User: How can a binder cover exposed hydrophobic side chains while satisfying the charges and backbone groups around them? That is the problem at this site on the S23 ribosomal protein from Hyphomicrobiales.

Target: MRDYRDLIVWQEAMDIAEEIYVLTRAFPREELYGITSQMRRCAVSIPANIAEGFGRAQRRTFIQFLRIAQGSLKELETHTMLCIRIGLLSQEQAAKLEPNYTKLGKRLVSFVRSLDQDGARA

Starting minibinder: MKKLTLKDAEDFVEENKDSSPSEIRDNFEEFLKKFGLDIESDGAENFFALVAMKDFDKKDIKNFLKAVQ

The two are predicted to dock like this:
Amino acid sequence: MRDYRDLIVWQEAMDIAEEIYVLTRAFPREELYGITSQMRRCAVSIPANIAEGFGRAQRRTFIQFLRIAQGSLKELETHTMLCIRIGLLSQEQAAKLEPNYTKLGKRLVSFVRSLDQDGARA
Amino acid sequence: MKKLTLKDAEDFVEENKDSSPSEIRDNFEEFLKKFGLDIESDGAENFFALVAMKDFDKKDIKNFLKAVQ
Repeated sequence: MRDYRDLIVWQEAMDIAEEIYVLTRAFPREELYGITSQMRRCAVSIPANIAEGFGRAQRRTFIQFLRIAQGSLKELETHTMLCIRIGLLSQEQAAKLEPNYTKLGKRLVSFVRSLDQDGARA
Repeated sequence: MKKLTLKDAEDFVEENKDSSPSEIRDNFEEFLKKFGLDIESDGAENFFALVAMKDFDKKDIKNFLKAVQ
């Protein structure tokens, strides 16, 4: 059964996580337990929570996990902005990431709104 | 291209009430194609997820129709 792997929102989150691993591989070794670790943790949390929430097969539970994924995306955005300010990521690298963050963010909001709309209260 | 109606969506749901999530995904992609839509269309994946989880009602069907228009 290919349940959560059929979700575009999960696939996009996995692509972002892969990109973060690739980009942070080039970070200075002194960041291994600093921003590298923080960014990777945030990045992997997003698809993991989408998968777990969907696998529970209950809309209210899925909402809870999607909101955790939203929080992790915001953390990742913040770390990315900091990395640009301190020179660990270039403006060119940021320009590649930002549209994907925006697209995933909009997809997560749309999911939460659709699931949260009242069908549970009828 | 045909315009997607409430009846079209309700028929899709009824036809798939006993389908597995994988079957629903394949059938839903074919269904969307009939109306010039795809899984990337606004609201489509959300509706697939609700149908696959079998946790939806008629309001969810109507919201899907609004989103893809």

Model: Burying nonpolar surface is favorable, but polar groups stripped of water need new partners. All structures and binding effects here are computed, not measured. The starting binder has no reliable docked position, and each round's mutations are made on the incumbent, the best binder so far.

User: Is asparagine 46 to alanine worth synthesizing for tighter binding?

Model: Likely yes: predicted binding improves greatly, making this the incumbent. The binder now docks, with Ala46 in helix 3 against target Phe111, Ser114 and Leu115. A methyl group probably suits that largely nonpolar patch better than an amide.

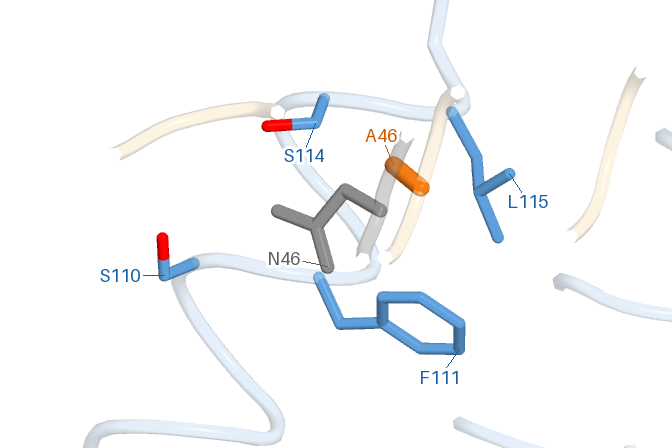
Asparagine 46 to alanine, with the old side chain gray, the new orange, and target residues including Phe111 and Leu115 blue. These views use one predicted model apiece and draw its polar contacts as dashes; the text goes by what most predictions agree on, which may be fewer bonds.

User: Would glycine 43 to histidine, glutamate 45 to isoleucine and lysine 59 to asparagine strengthen the grip?

Model: No, the modelled grip weakens sharply, so the incumbent stays. Docking becomes uncertain. Previously, binder Gly43 grazed target Ser114, Glu45 hydrogen-bonded to the target's Ile8 and Val9 backbone, and Lys59 paired with target Asp118. Any of the three mutations could be responsible.

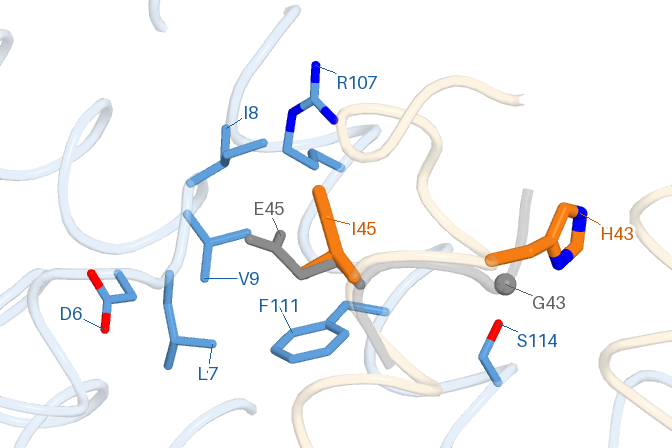
Glutamate 45 to isoleucine and glycine 43 to histidine, with target Ile8, Val9 and Ser114.

User: Is aspartate 42 to proline predicted to bind better?

Model: No, it is predicted comparable and is not adopted. Proline gives up a hydrogen bond from helix 3 to target Ser110, which apparently matters little.

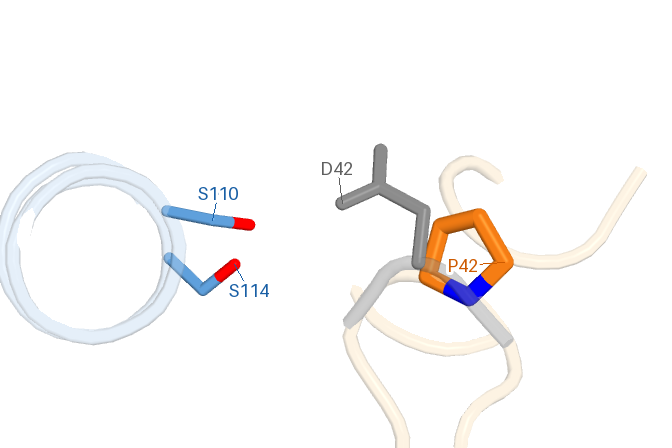
Aspartate 42 to proline, with target Ser110 and Ser114.

User: Would glutamate 45 to methionine leave binding unaffected?

Model: No, predicted binding drops, so glutamate stays. No dependable docking emerges. Methionine could plausibly cover target Leu7, Ile8 and Phe111, but is a poor substitute for a carboxylate accepting backbone hydrogen bonds.

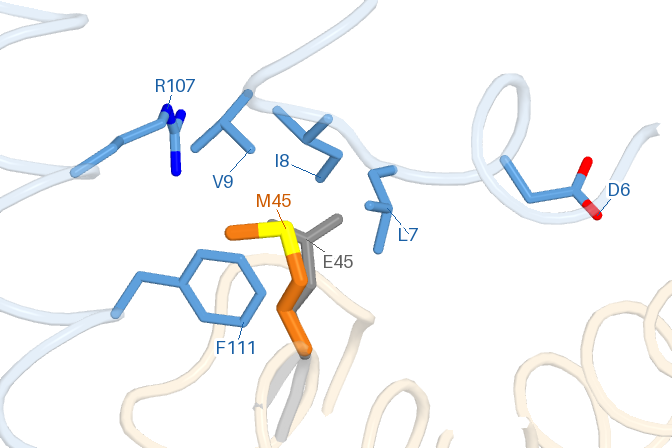
Glutamate 45 to methionine, with target Leu7, Ile8 and Val9.

User: Imagine serine 22 to lysine with alanine 49 to tryptophan. How would affinity compare?

Model: Expected affinity is roughly unchanged, and neither is kept. Binder position 22 trades a glancing contact with target Asp6 for Arg2. Where alanine met target Phe54 and Phe111, tryptophan spreads over Phe54, Phe62, Leu115 and their neighbors. Lost contacts with target Asp3 and Ser114 may offset the gains.

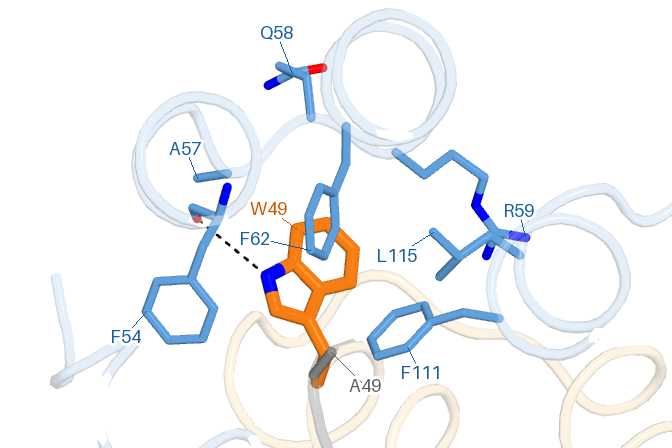
Alanine 49 to tryptophan, with target Phe54, Phe62 and Leu115.

User: Quick question: does aspartate 42 to proline with phenylalanine 48 to tyrosine help?

Model: Yes, computed binding rises, and both carry forward. Proline again loses target Ser110 and was neutral alone, which points to tyrosine or the pairing. Binder Tyr48 keeps target Leu7 but leaves Asp6, so the benefit may be indirect: binder Ser22 and Asp55 now reach target Asp3 and Arg59, respectively.

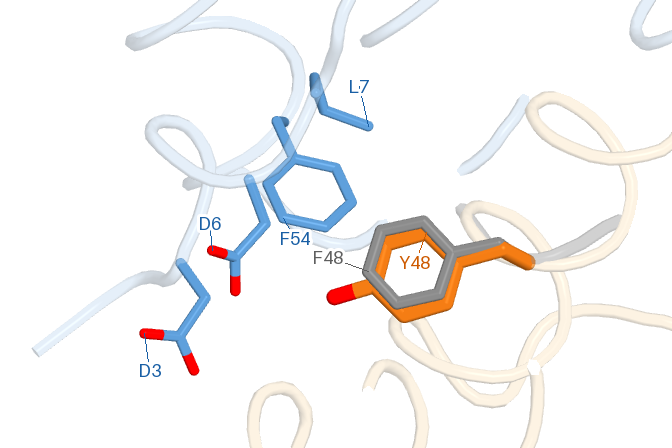
Phenylalanine 48 to tyrosine, with target Asp6 and Leu7.

User: Is a variant with arginine 25 to glycine, alanine 49 to valine and aspartate 55 to glutamate worth making?

Model: No, it is predicted to bind far worse, so the incumbent holds. Valine adds target Phe62 and glutamate adds target Gln58, but helix 2 loses hydrogen bonds to target Asp6 and Asp3. That lost anchoring may dominate, though no mutation is isolated.

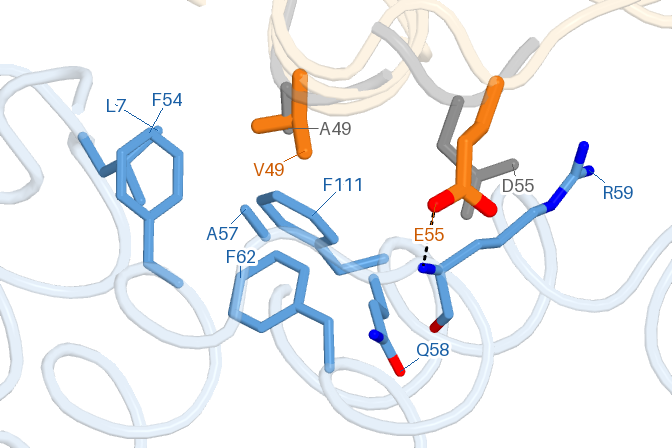
Alanine 49 to valine and aspartate 55 to glutamate, with target Gln58 and Phe62.

User: Would glutamate 45 to glutamine tighten the hold?

Model: No, the predicted hold weakens, and the mutation is set aside. The neutral amide keeps the hydrogen bond to target Ile8 but loses Val9 and Leu7. Binder Glu40 also loses its salt bridge to target Arg107, which may contribute.

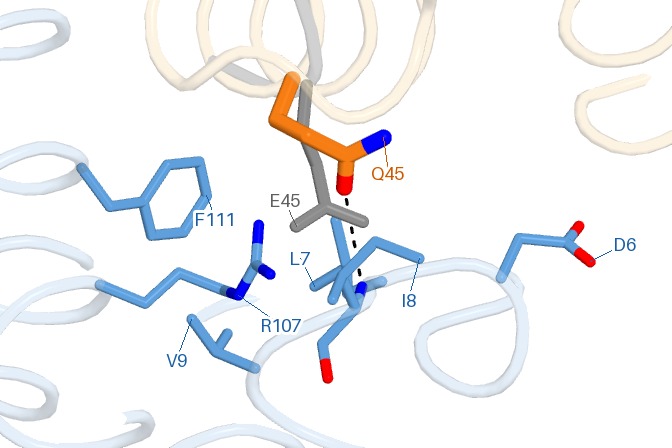
Glutamate 45 to glutamine, with target Ile8, Val9 and Arg107.

User: Do aspartate 26 to lysine and glycine 43 to alanine make a better binder?

Model: Yes, it is predicted better and becomes the incumbent. Their own contacts don't explain why: position 26 has no lasting partner, and 43 still grazes target Ser114. Alanine may steady helix 3, where Pro42 now meets target Ser110 and Glu45 pairs with target Arg107.

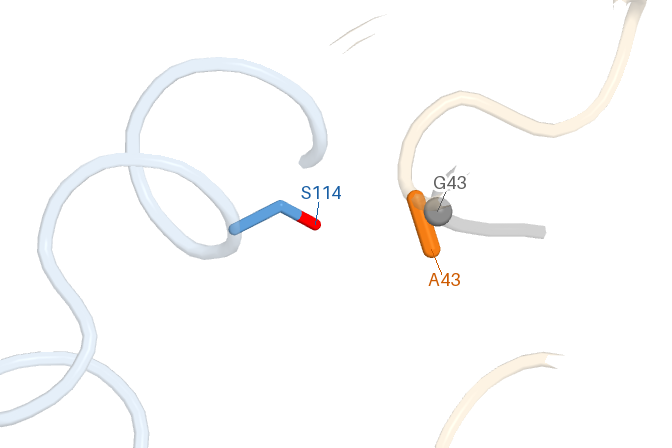
Glycine 43 to alanine, with target Ser114.

User: Is binding indifferent to glutamate 45 to glutamine, alanine 49 to valine and aspartate 55 to glutamate together?

Model: No, modelled binding falls, leaving the incumbent in place. Valine covers more hydrophobic surface and binder Glu55 adds target Gln58. However, glutamine loses target Leu7, Val9 and Arg107, while binder Arg25 loses its hydrogen bond to target Asp6, perhaps outweighing those gains.

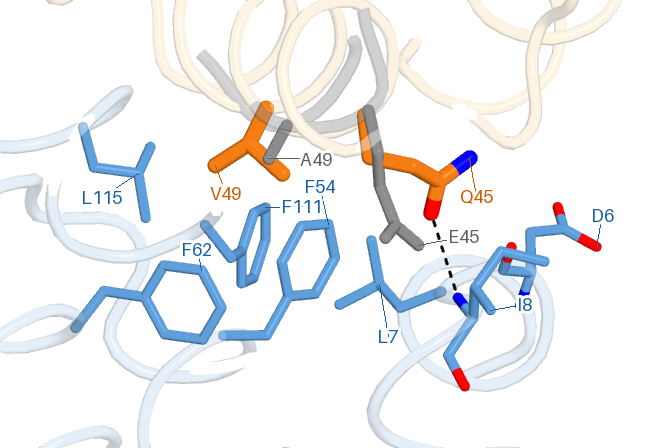
Glutamate 45 to glutamine and alanine 49 to valine, with target Ile8, Phe62 and Leu115.

User: Suppose arginine 25 to glycine accompanies glutamate 45 to glutamine and alanine 49 to valine. How does affinity compare?

Model: Predicted affinity is higher, and all three are kept. Binder position 25 leaves target Asp6 for a backbone hydrogen bond with Met1, which binder Glu29 and Gln45 also engage. Valine extends from target Phe54 to Leu7, Phe62 and Leu115. Each mutation appeared in a losing variant, so they seem interdependent, perhaps jointly accommodating the target's N-terminus.

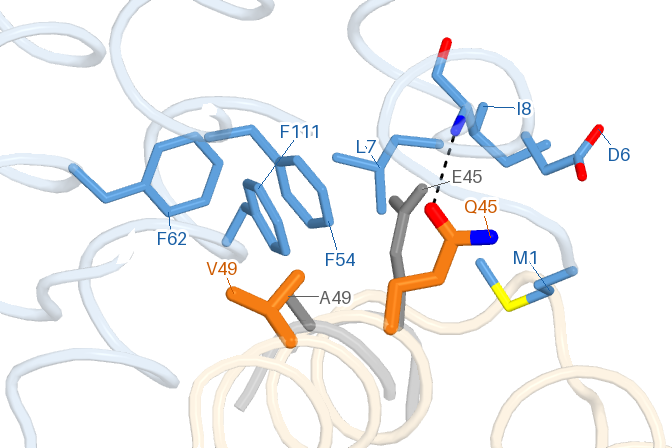
Glutamate 45 to glutamine and alanine 49 to valine, with target Met1, Leu7 and Phe54.

User: Briefly, do leucine 32 to alanine, aspartate 55 to glutamate and asparagine 63 to lysine improve binding?

Model: Yes, computed binding goes up, giving a new incumbent. In helix 4, lysine exchanges target Gln117 for the backbone of Arg113 and Asp116, whose carbonyls should suit its positive charge. Binder Glu55 adds target Gln58 and another hydrogen bond to Arg59, while position 32 still has no regular contact. The credit cannot be separated.

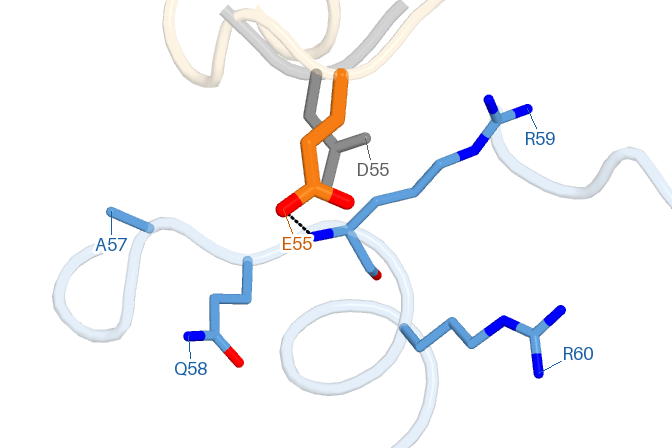
Aspartate 55 to glutamate, with target Gln58 and Arg59.

User: Does glutamate 55 to isoleucine merit synthesis?

Model: No, predicted binding is far worse, so glutamate remains. This loop position keeps its main-chain bond to target Arg59 but loses the side-chain bond and the Gln58 contact. Isoleucine probably lacks the necessary reach and polarity.

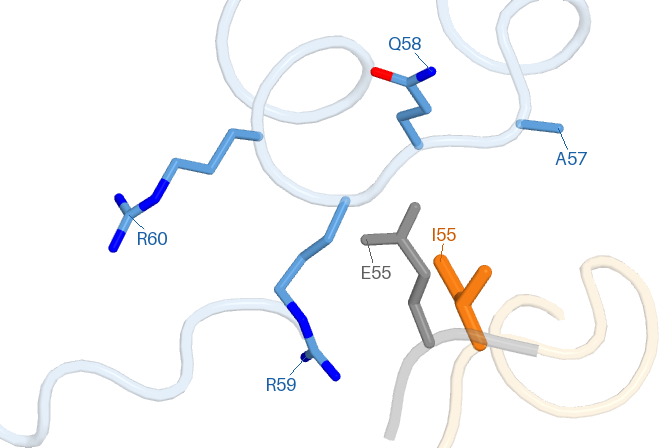
Glutamate 55 to isoleucine, with target Gln58 and Arg59.

User: Would glycine 25 to alanine with lysine 63 to asparagine strengthen binding?

Model: No, it is expected to weaken greatly, and neither is kept. Asparagine loses both backbone bonds and only brushes target Gln117. Alanine rests against target Met1 while binder Glu29 and Ile39 lose it, suggesting crowding.

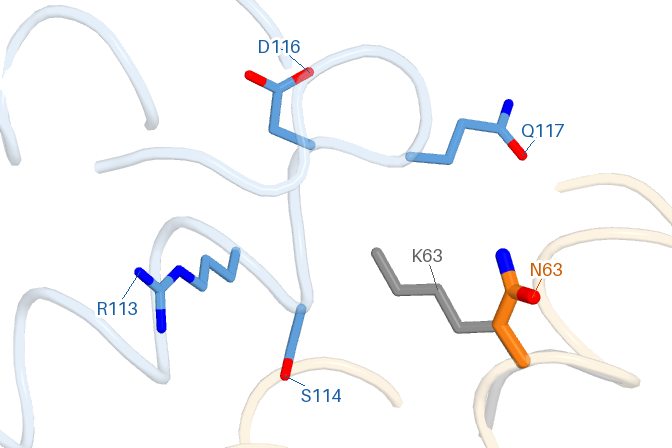
Lysine 63 to asparagine, with target Arg113, Asp116 and Gln117.

User: Is tyrosine 48 to histidine with glutamate 55 to tyrosine the better binder?

Model: No, it is predicted far worse, so the incumbent stands. Histidine gains a hydrogen bond to target Met1 but leaves Phe54. Binder Tyr55 touches target Gln58 and Arg59 without either of glutamate's hydrogen bonds, a plausible cost.

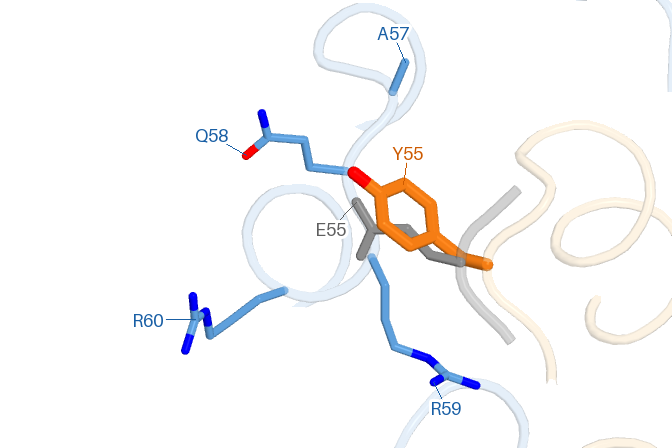
Glutamate 55 to tyrosine, with target Gln58 and Arg59.

User: Would glycine 25 to arginine, glutamate 29 to aspartate and methionine 53 to lysine leave binding unchanged?

Model: No, predicted binding drops steeply, and none is kept. Arginine gains a salt bridge to target Asp6, but the shorter aspartate loses target Met1. Lysine bonds to the target backbone yet gives up methionine's packing against target Phe54, Ala57 and Gln58. Placing charge beside aromatic surface may also cost hydration.

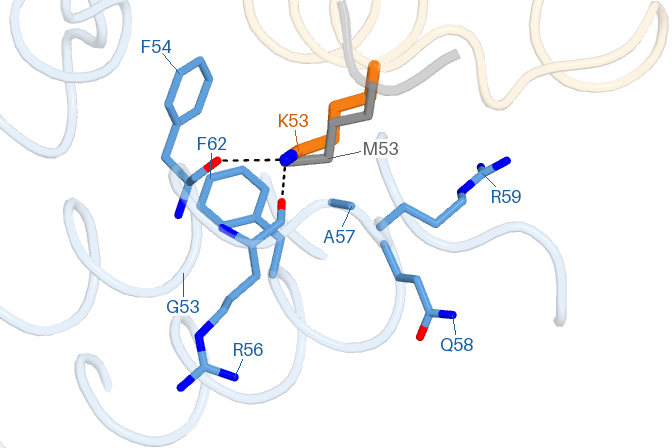
Methionine 53 to lysine, with target Phe54, Arg56 and Phe62.

User: Which design is best overall?

Model: The incumbent from round twelve, predicted to bind far better than the start, with a confidently modelled interface.

Final sequence: MKKLTLKDAEDFVEENKDSSPSEIGKNFEEFAKKFGLDIESPAAQAFYVLVAMKEFDKKDIKKFLKAVQ

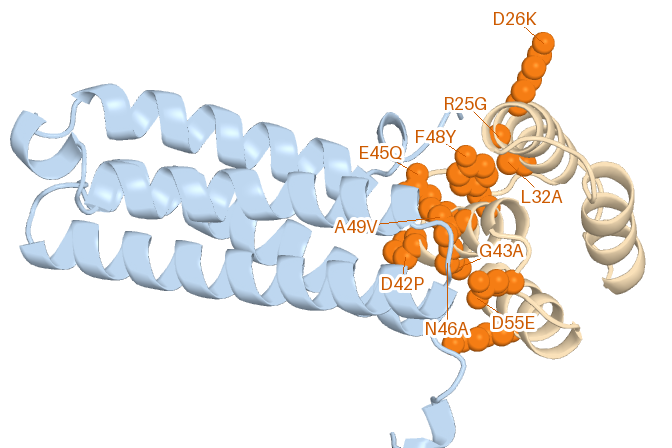
The final complex, with the target pale blue, the binder pale orange and mutated side chains as orange spheres.

User: What does this target want from a binder?

Model: The predictions favor a nonpolar face on helix 3, with binder Pro42, Ala46, Val49, Leu50 and Met53 covering target Phe54, Phe62, Phe111 and Leu115. Beside it, binder Glu29, Ile39, Gln45 and Tyr48 gather around target Met1, with Gly25 apparently leaving room.

At the edges, they favor long polar side chains that reach target backbone: glutamate or glutamine at 45, depending on its neighbors, glutamate at 55 and lysine at 63. Binder Asp60 adds a salt bridge to target Arg59.

They disfavor asparagine at 46, hydrophobic replacements at 45 or 55 and, less certainly, charge at 53 or disturbing the contacts around target Met1. Extra bulk at 49 brings no evident gain when it comes as tryptophan.